Interviewer: The target is the lysozyme inhibitor LprI-like N-terminal domain-containing protein from Enterobacteriaceae.

Target sequence: MKKIVFLFSTLLISHTLMAADQKDITADNAVDQCLDRYYEFSSECLEDLNEKTEAELKKAYETKLKALERVDYTKWWMGDEDRKKRMIEAFRKSQRGWLTYRDSYCEVATIGEQETHFIGAAWTGCTINMNKRRIKEIQLIVVETTR

Starting minibinder sequence: MSKPSPEQRKIFQEYLEVRLRFFLYAAPYDADEDDPDSPLSKAIAELARMLKSGEATVEDYYDFLKRFRETVGEYIIADNLIELIEGFRS

Folding the sequences together gives this model.
Amino acid sequence: MKKIVFLFSTLLISHTLMAADQKDITADNAVDQCLDRYYEFSSECLEDLNEKTEAELKKAYETKLKALERVDYTKWWMGDEDRKKRMIEAFRKSQRGWLTYRDSYCEVATIGEQETHFIGAAWTGCTINMNKRRIKEIQLIVVETTR
Amino acid sequence: MSKPSPEQRKIFQEYLEVRLRFFLYAAPYDADEDDPDSPLSKAIAELARMLKSGEATVEDYYDFLKRFRETVGEYIIADNLIELIEGFRS
């Protein structure tokens, strides 16, 4: 019983309970509301959601970029303006690389809807959830030492 | 090898447009307002016009992607879309 429950719990938890509080990366309540109102004609509703989530991602990115630009490298042994530039460029490259990662990820995640009129809804849901994850990743970059 | 129905063609175009809109969400962060002739600024402007017109065809998107492959590729997987269109056309 305990071994069977453990194996069963591992399989079931990975599908229903062990996901990082997200069962389906395309699921979103606001997207569902667009679909409930407009069904397959939800494009304007979904565009508003896309603009909102992209603006939130942009804000997180720009806030962190400005924090990187404000780092006082004179706190280091000798301060180095080239090191500051390299860190800023590395962060910009990380965002561009992540955008293409998101595109590939959401391509796979939307496979069930790619031949339906609900593809826009599925992709929007994937984008909202991926952006929430990326915003948290960006926020975890600590630009000042806390010692 | 059945040909796509008119509805399947519409859904395929809807799919392309969904993916291409994400270039327009991301790329303006990097656009130089003082250089409208840059490849990035041209790609943004051309794609925005195509999507707004409601009249762009799969072939128009193919031609766009071929001309702006590297520029668009900084934000989405442009080669994947090109390959999808080539499969659709055959």

Designer: All structures and binding effects here are predicted by computation rather than measured.

Interviewer: Binder N80, in helix 4, hydrogen-bonds to target E107. N80E would impair recognition of the target. True?

Designer: True, predicted recognition is greatly impaired. No reliable binding arrangement emerges, plausibly because a neutral hydrogen-bond donor becomes a negative charge facing E107. The starting design remains the baseline.

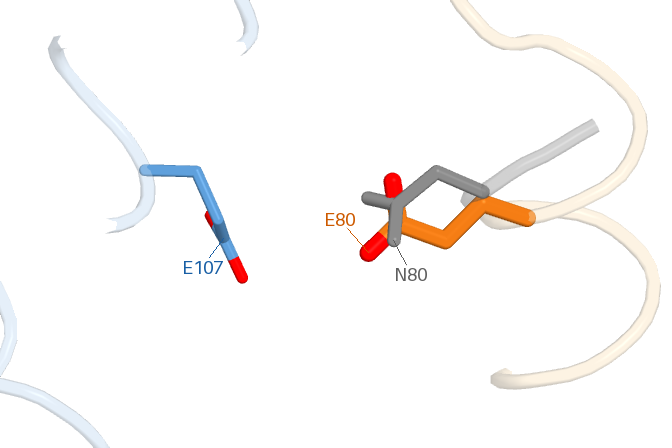
N80E near target E107, with the old side chain gray, the new one orange and target residues blue. Each close-up shows one of several predicted models, with close polar atoms joined by dashes; the description keeps to bonds found in a majority of the models.

Interviewer: Binder E7, in helix 1, rests against target H117 and hydrogen-bonds to it. Suppose E7L were introduced. What would happen to binding?

Designer: Little change is predicted. Leucine loses the hydrogen bond and only grazes H117, so that bond seems dispensable. E7 stays.

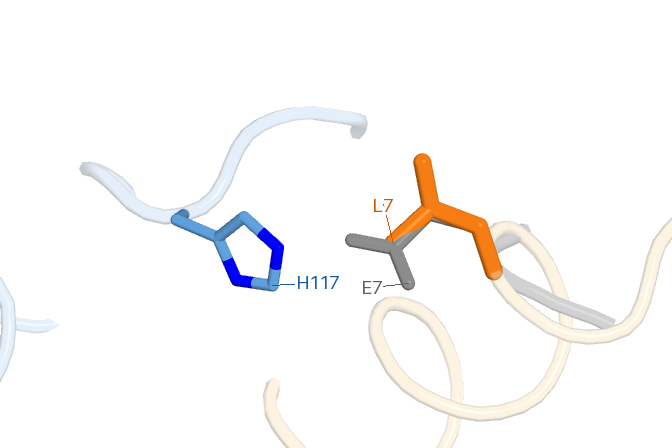
E7L near target H117.

Interviewer: Binder Y25, in helix 1, lies against target N50 and E54. Is Y25F beneficial, detrimental or neutral?

Designer: Strongly detrimental in the prediction, with no dependable placement on the target. Only a hydroxyl is removed, and it has no evident hydrogen bond to the target, so the contacts don't explain this. Y25 stays.

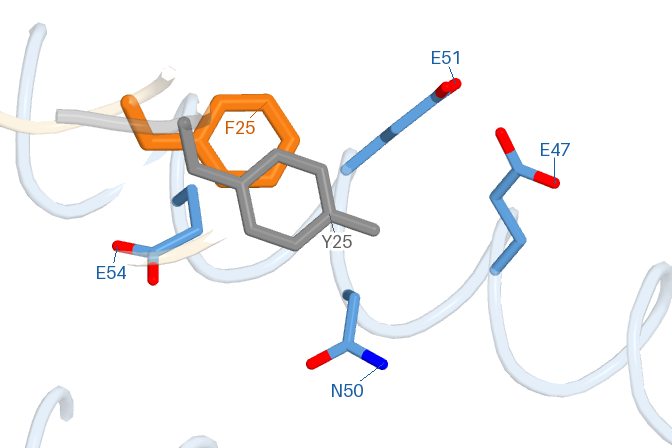
Y25F with target E47, N50, E51 and E54.

Interviewer: Binder P28, in helix 1, makes no consistent target contact. Does P28A improve recognition?

Designer: Yes, predicted recognition improves greatly, and this variant becomes the baseline. Alanine only brushes target K58, but removing proline may regularize the helix and reseat the interface. Binder Y29 switches its hydrogen bond from the K58 backbone to target Q95, binder I76 reaches target T100, and binder N80 hydrogen-bonds to target D103. Binder E14 lets go of target H117 and I119.

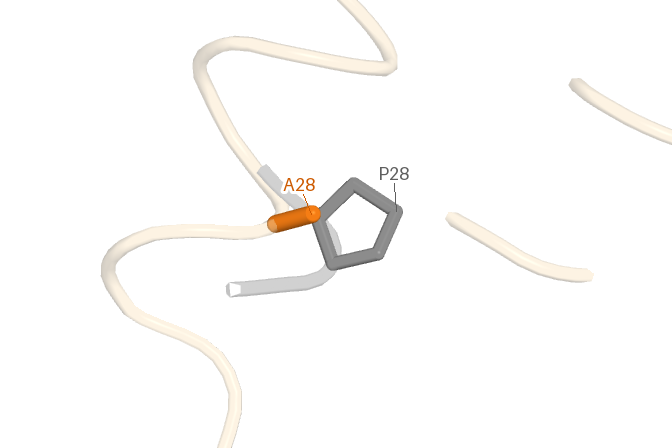
P28A, with no target residue close enough to draw.

Interviewer: Binder R21, in helix 1, leans on target E47 and forms a salt bridge with it. True or false: R21H would boost affinity.

Designer: False; predicted affinity stays level. Histidine still touches E47 without the salt bridge, suggesting that this charge pair adds little. R21 stays.

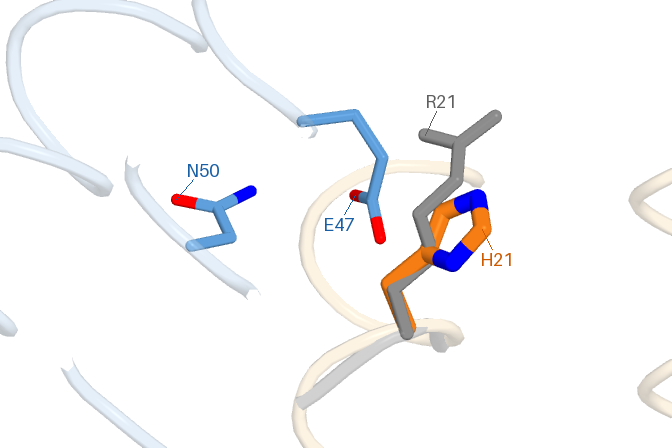
R21H near target E47 and N50.

Interviewer: Binder I77, in helix 4, sits against target L99, T100 and D103. I77E would impair recognition. True?

Designer: True, modelled recognition is impaired. Glutamate hydrogen-bonds to target S104 and, through its backbone, to D103, but the packing goes, as do binder I76's contact with T100 and binder N80's bond to D103. A nonpolar side chain probably suits this patch better than another acid. I77 stays.

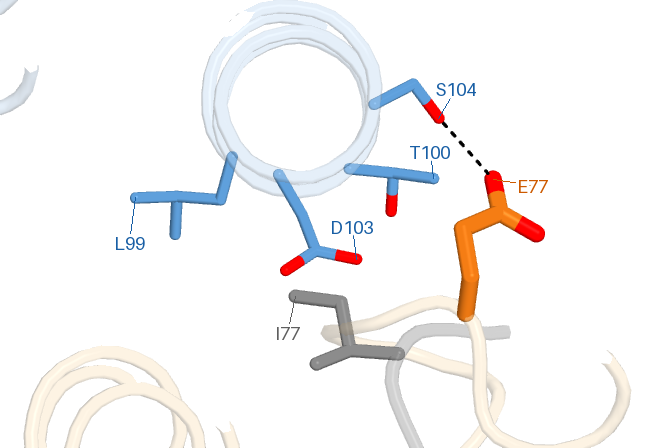
I77E with target L99, T100, D103 and S104.

Interviewer: Binder R19, in helix 1, forms salt bridges with target D103 and E107 and lies against W123. What would happen with R19I?

Designer: Binding is expected to weaken sharply, and no convincing complex emerges. Isoleucine cannot pair with those acids, which likely removes an anchor. R19 stays.

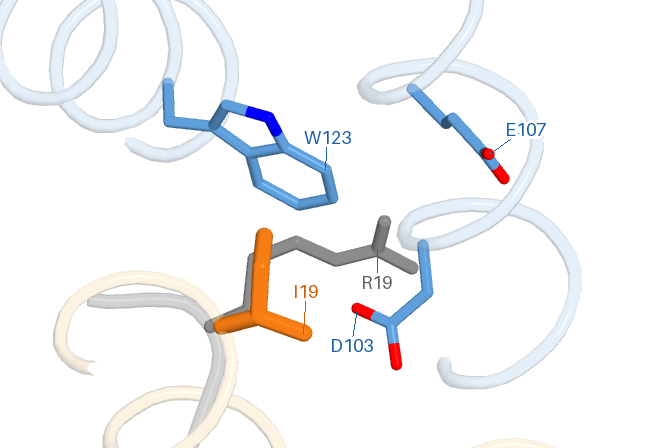
R19I with target D103, E107 and W123.

Interviewer: Binder Y29, in helix 1, contacts target K58, Y61, Q95 and L99, hydrogen-bonding to Q95. Choose a label for Y29E: beneficial, detrimental or neutral.

Designer: Detrimental, by prediction. Of those partners glutamate keeps only Y61, and it sits near target E62. Lost ring packing and repulsion between the acids probably both contribute. Y29 stays.

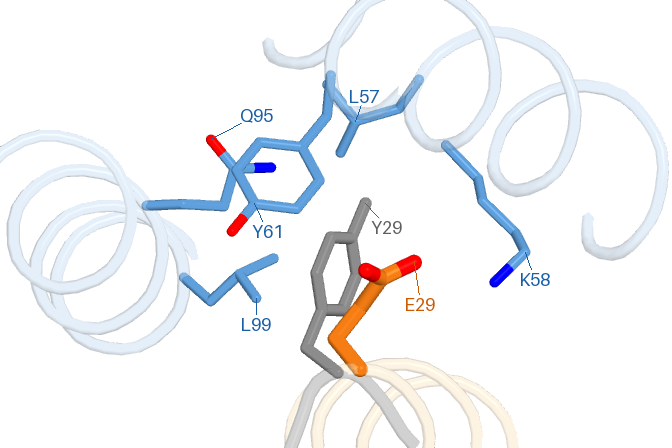
Y29E with target L57, K58, Y61, Q95 and L99.

Interviewer: Binder F22, in helix 1, presses against target N50, E54, W123 and T127. Does F22S confer improved recognition?

Designer: Yes, computed recognition improves, making P28A+F22S the baseline. Serine touches W123 and hydrogen-bonds to it. Binder R19 now also packs against target E107, and binder Y29 regains its bond to the backbone of target K58. A small polar residue may let the helix settle better than the bulky ring does.

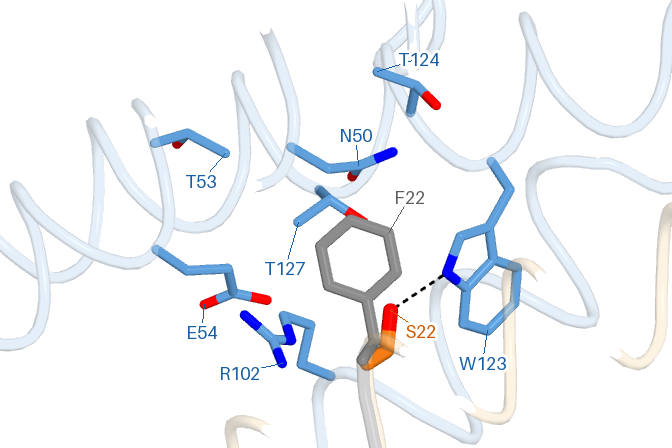
F22S with target residues including N50, E54, W123 and T127.

Interviewer: Binder A78, in helix 4, has no lasting target contact. True or false: A78G would raise affinity.

Designer: False; expected affinity stays level. Glycine doesn't engage the target either. Binder K10 and E14 pick up contacts with target H117, apparently to little effect. A78 stays.

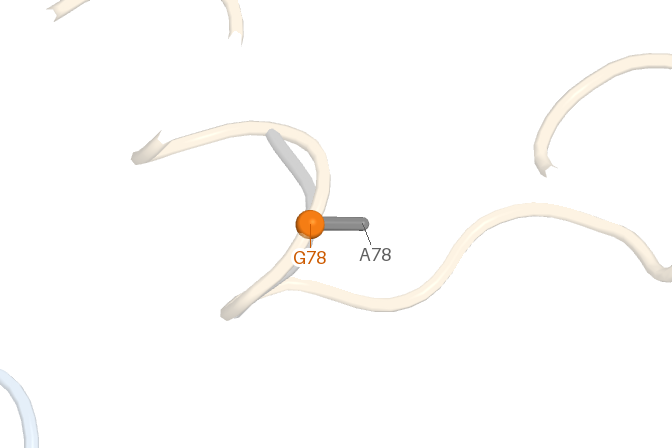
A78G, with no target residue close enough to show.

Interviewer: Binder R19 now rests on target E107 and W123 while keeping its salt bridges to D103 and E107. R19M would impair recognition. True?

Designer: True, and severely so in the prediction. Methionine preserves the W123 contact but forms no salt bridges; binder I77 also loses target L99, and binder N80 its bond to D103. Together with R19I, this suggests that nonpolar packing cannot replace the positive charge. R19 stays.

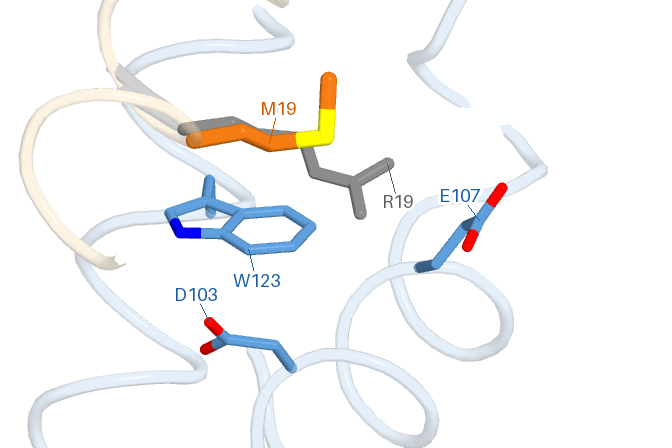
R19M with target D103, E107 and W123.

Interviewer: Binder A56 sits in a loop without a regular target partner. Suppose A56S were introduced. How would binding respond?

Designer: Hardly at all, according to the prediction. Serine finds no partner either, which probably explains it. A56 stays.

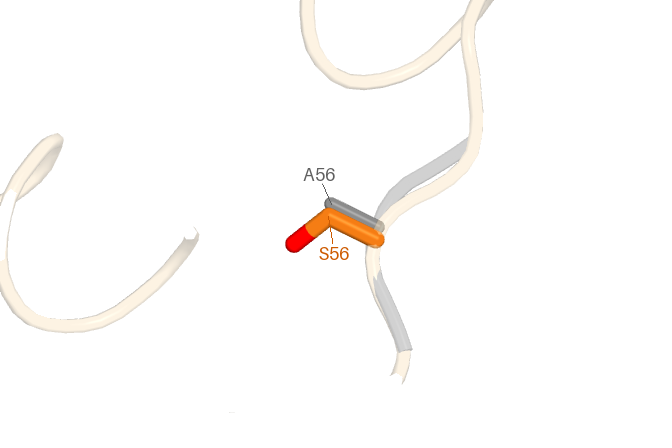
A56S, with no target residue in view.

Interviewer: Binder Y75, another loop residue, makes no persistent target contact. Is Y75N beneficial, detrimental or neutral?

Designer: Neutral, as modelled. Asparagine is likewise unengaged, and although binder I77 slips off target L99, the ring seems unnecessary for recognition. Y75 stays.

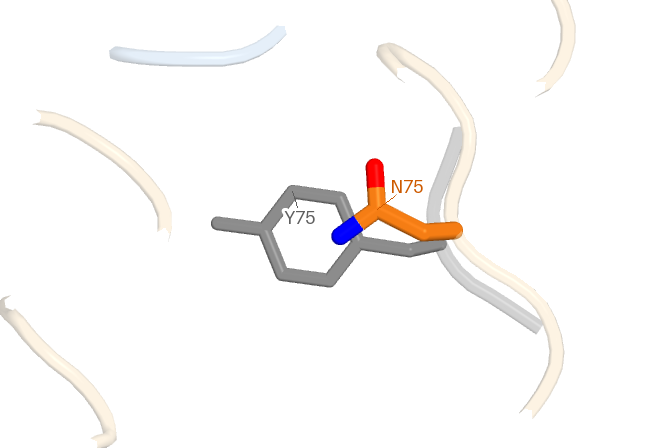
Y75N, with no target residue near enough to draw.

Interviewer: Binder E33, also in a loop, has no stable hold on the target. Does E33P improve recognition?

Designer: No; predicted recognition is unaffected. Proline adds no contact, and the loop presumably tolerates its restricted backbone. E33 stays.

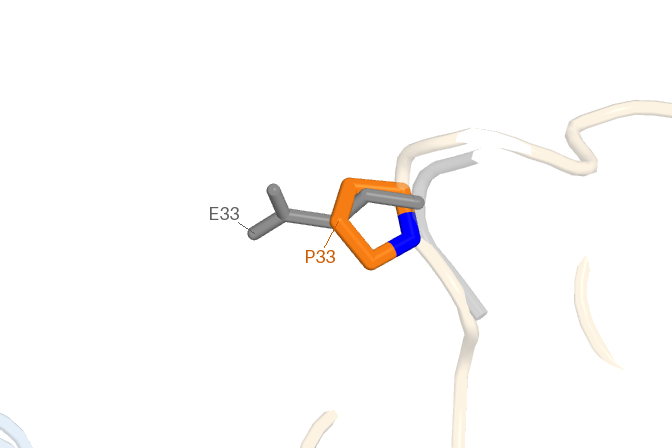
E33P, with no target residue shown.

Interviewer: Binder Y15, in helix 1, nestles against target Q114, I119 and W123 and hydrogen-bonds to Q114. True or false: Y15I would boost affinity.

Designer: False; predicted affinity goes down. Isoleucine keeps I119 and W123 but loses Q114, and binder S22 no longer packs against W123. The shorter, nonpolar side chain probably cannot span this site. Y15 stays.

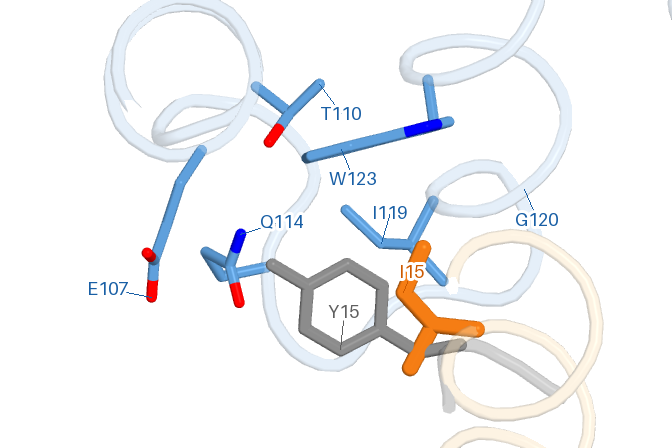
Y15I with target residues including Q114, I119 and W123.

Interviewer: Y15G replaces that same tyrosine beside target Q114, I119 and W123. It would impair recognition. True?

Designer: True, computed recognition is impaired. Glycine manages only a faint touch on I119. Binder E14 gains a hydrogen bond to target H117, and binder V18 meets target G120, but these apparently don't make up for the missing side chain. Y15 stays.

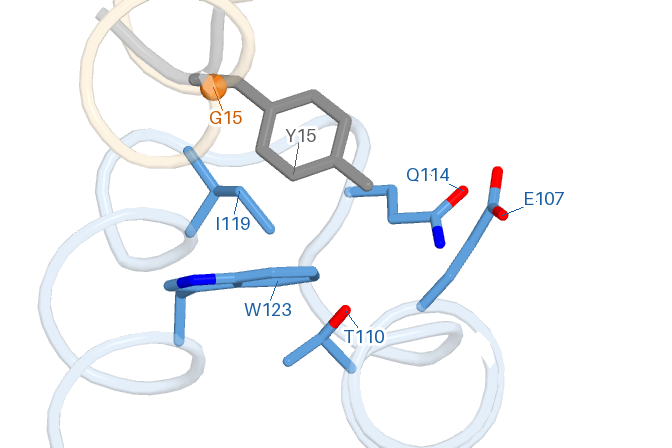
Y15G with target E107, T110, Q114, I119 and W123.

Interviewer: In the current baseline, binder Y25 lies against target E51 and E54. Suppose Y25F were introduced here. What would happen?

Designer: Little change in binding is expected, so Y25 stays. Phenylalanine keeps the same partners, though binder I77 loses target L99. The ring seems sufficient here, whereas the same mutation is strongly unfavorable in the starting design. P28A+F22S may make the interface more tolerant, but neither mutation can be credited alone.

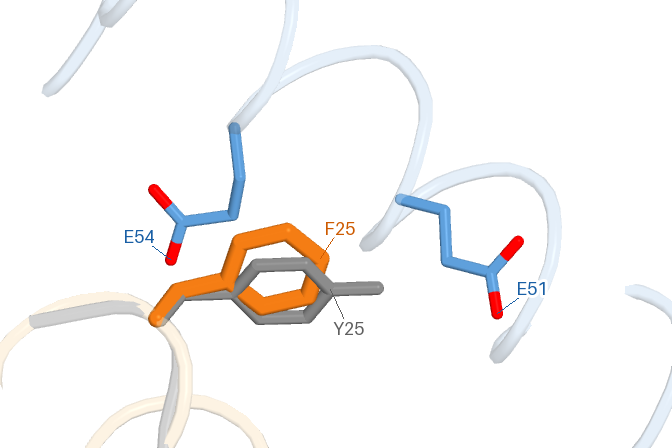
Y25F near target E51 and E54.

Interviewer: Back to binder Y15, with its hydrogen bond to target Q114 and its packing against Q114, I119 and W123. Which label fits Y15F: beneficial, detrimental or neutral?

Designer: Detrimental, in the prediction. Phenylalanine holds I119 and W123 but loses Q114, and binder R19 loses its packing and salt bridge with target E107. Isoleucine, glycine and phenylalanine all forfeit Q114, suggesting that tyrosine's hydroxyl matters. Y15 stays.

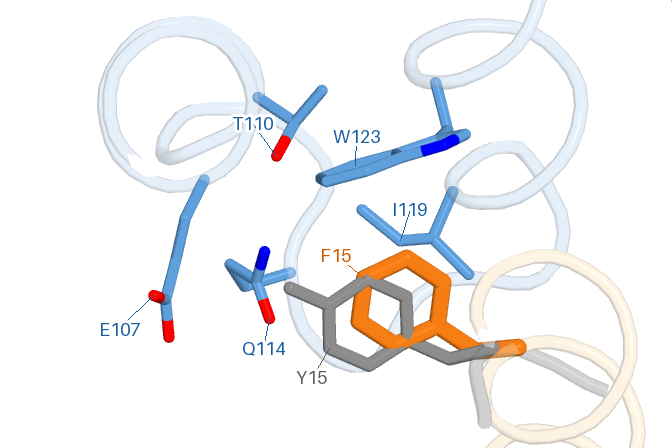
Y15F with target E107, T110, Q114, I119 and W123.

Interviewer: Which design is best overall?

Designer: P28A+F22S, which is predicted to bind far better than the start, with a confidently modelled interface.

Final sequence: MSKPSPEQRKIFQEYLEVRLRSFLYAAAYDADEDDPDSPLSKAIAELARMLKSGEATVEDYYDFLKRFRETVGEYIIADNLIELIEGFRS

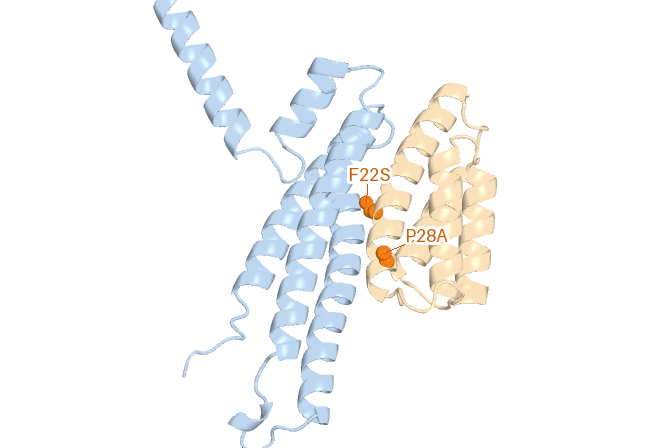
The final complex, with the target pale blue, the binder pale orange and the side chains changed by P28A+F22S as orange spheres.

Interviewer: What does this target want from a binder?

Designer: Along binder helix 1, the predictions favor arginine at 19 for target D103 and E107, and tyrosine at 15 to reach target Q114 while covering I119 and W123. They prefer small, polar serine to phenylalanine at 22 beside target W123, alanine to proline at 28, and tyrosine at 29 across target K58, Y61, Q95 and L99. On binder helix 4, they favor nonpolar I77 against target L99, T100 and D103, and neutral, hydrogen-bonding N80 beside the target's acids.

They disfavor glutamate at binder positions 29, 77 and 80, nonpolar replacements at 19, and loss of the hydroxyl at 15. Tyrosine is the safer ring at 25, since tolerance of phenylalanine depends on the surrounding design. The mutations tried at binder positions 7, 21, 33, 56, 75 and 78 make little predicted difference.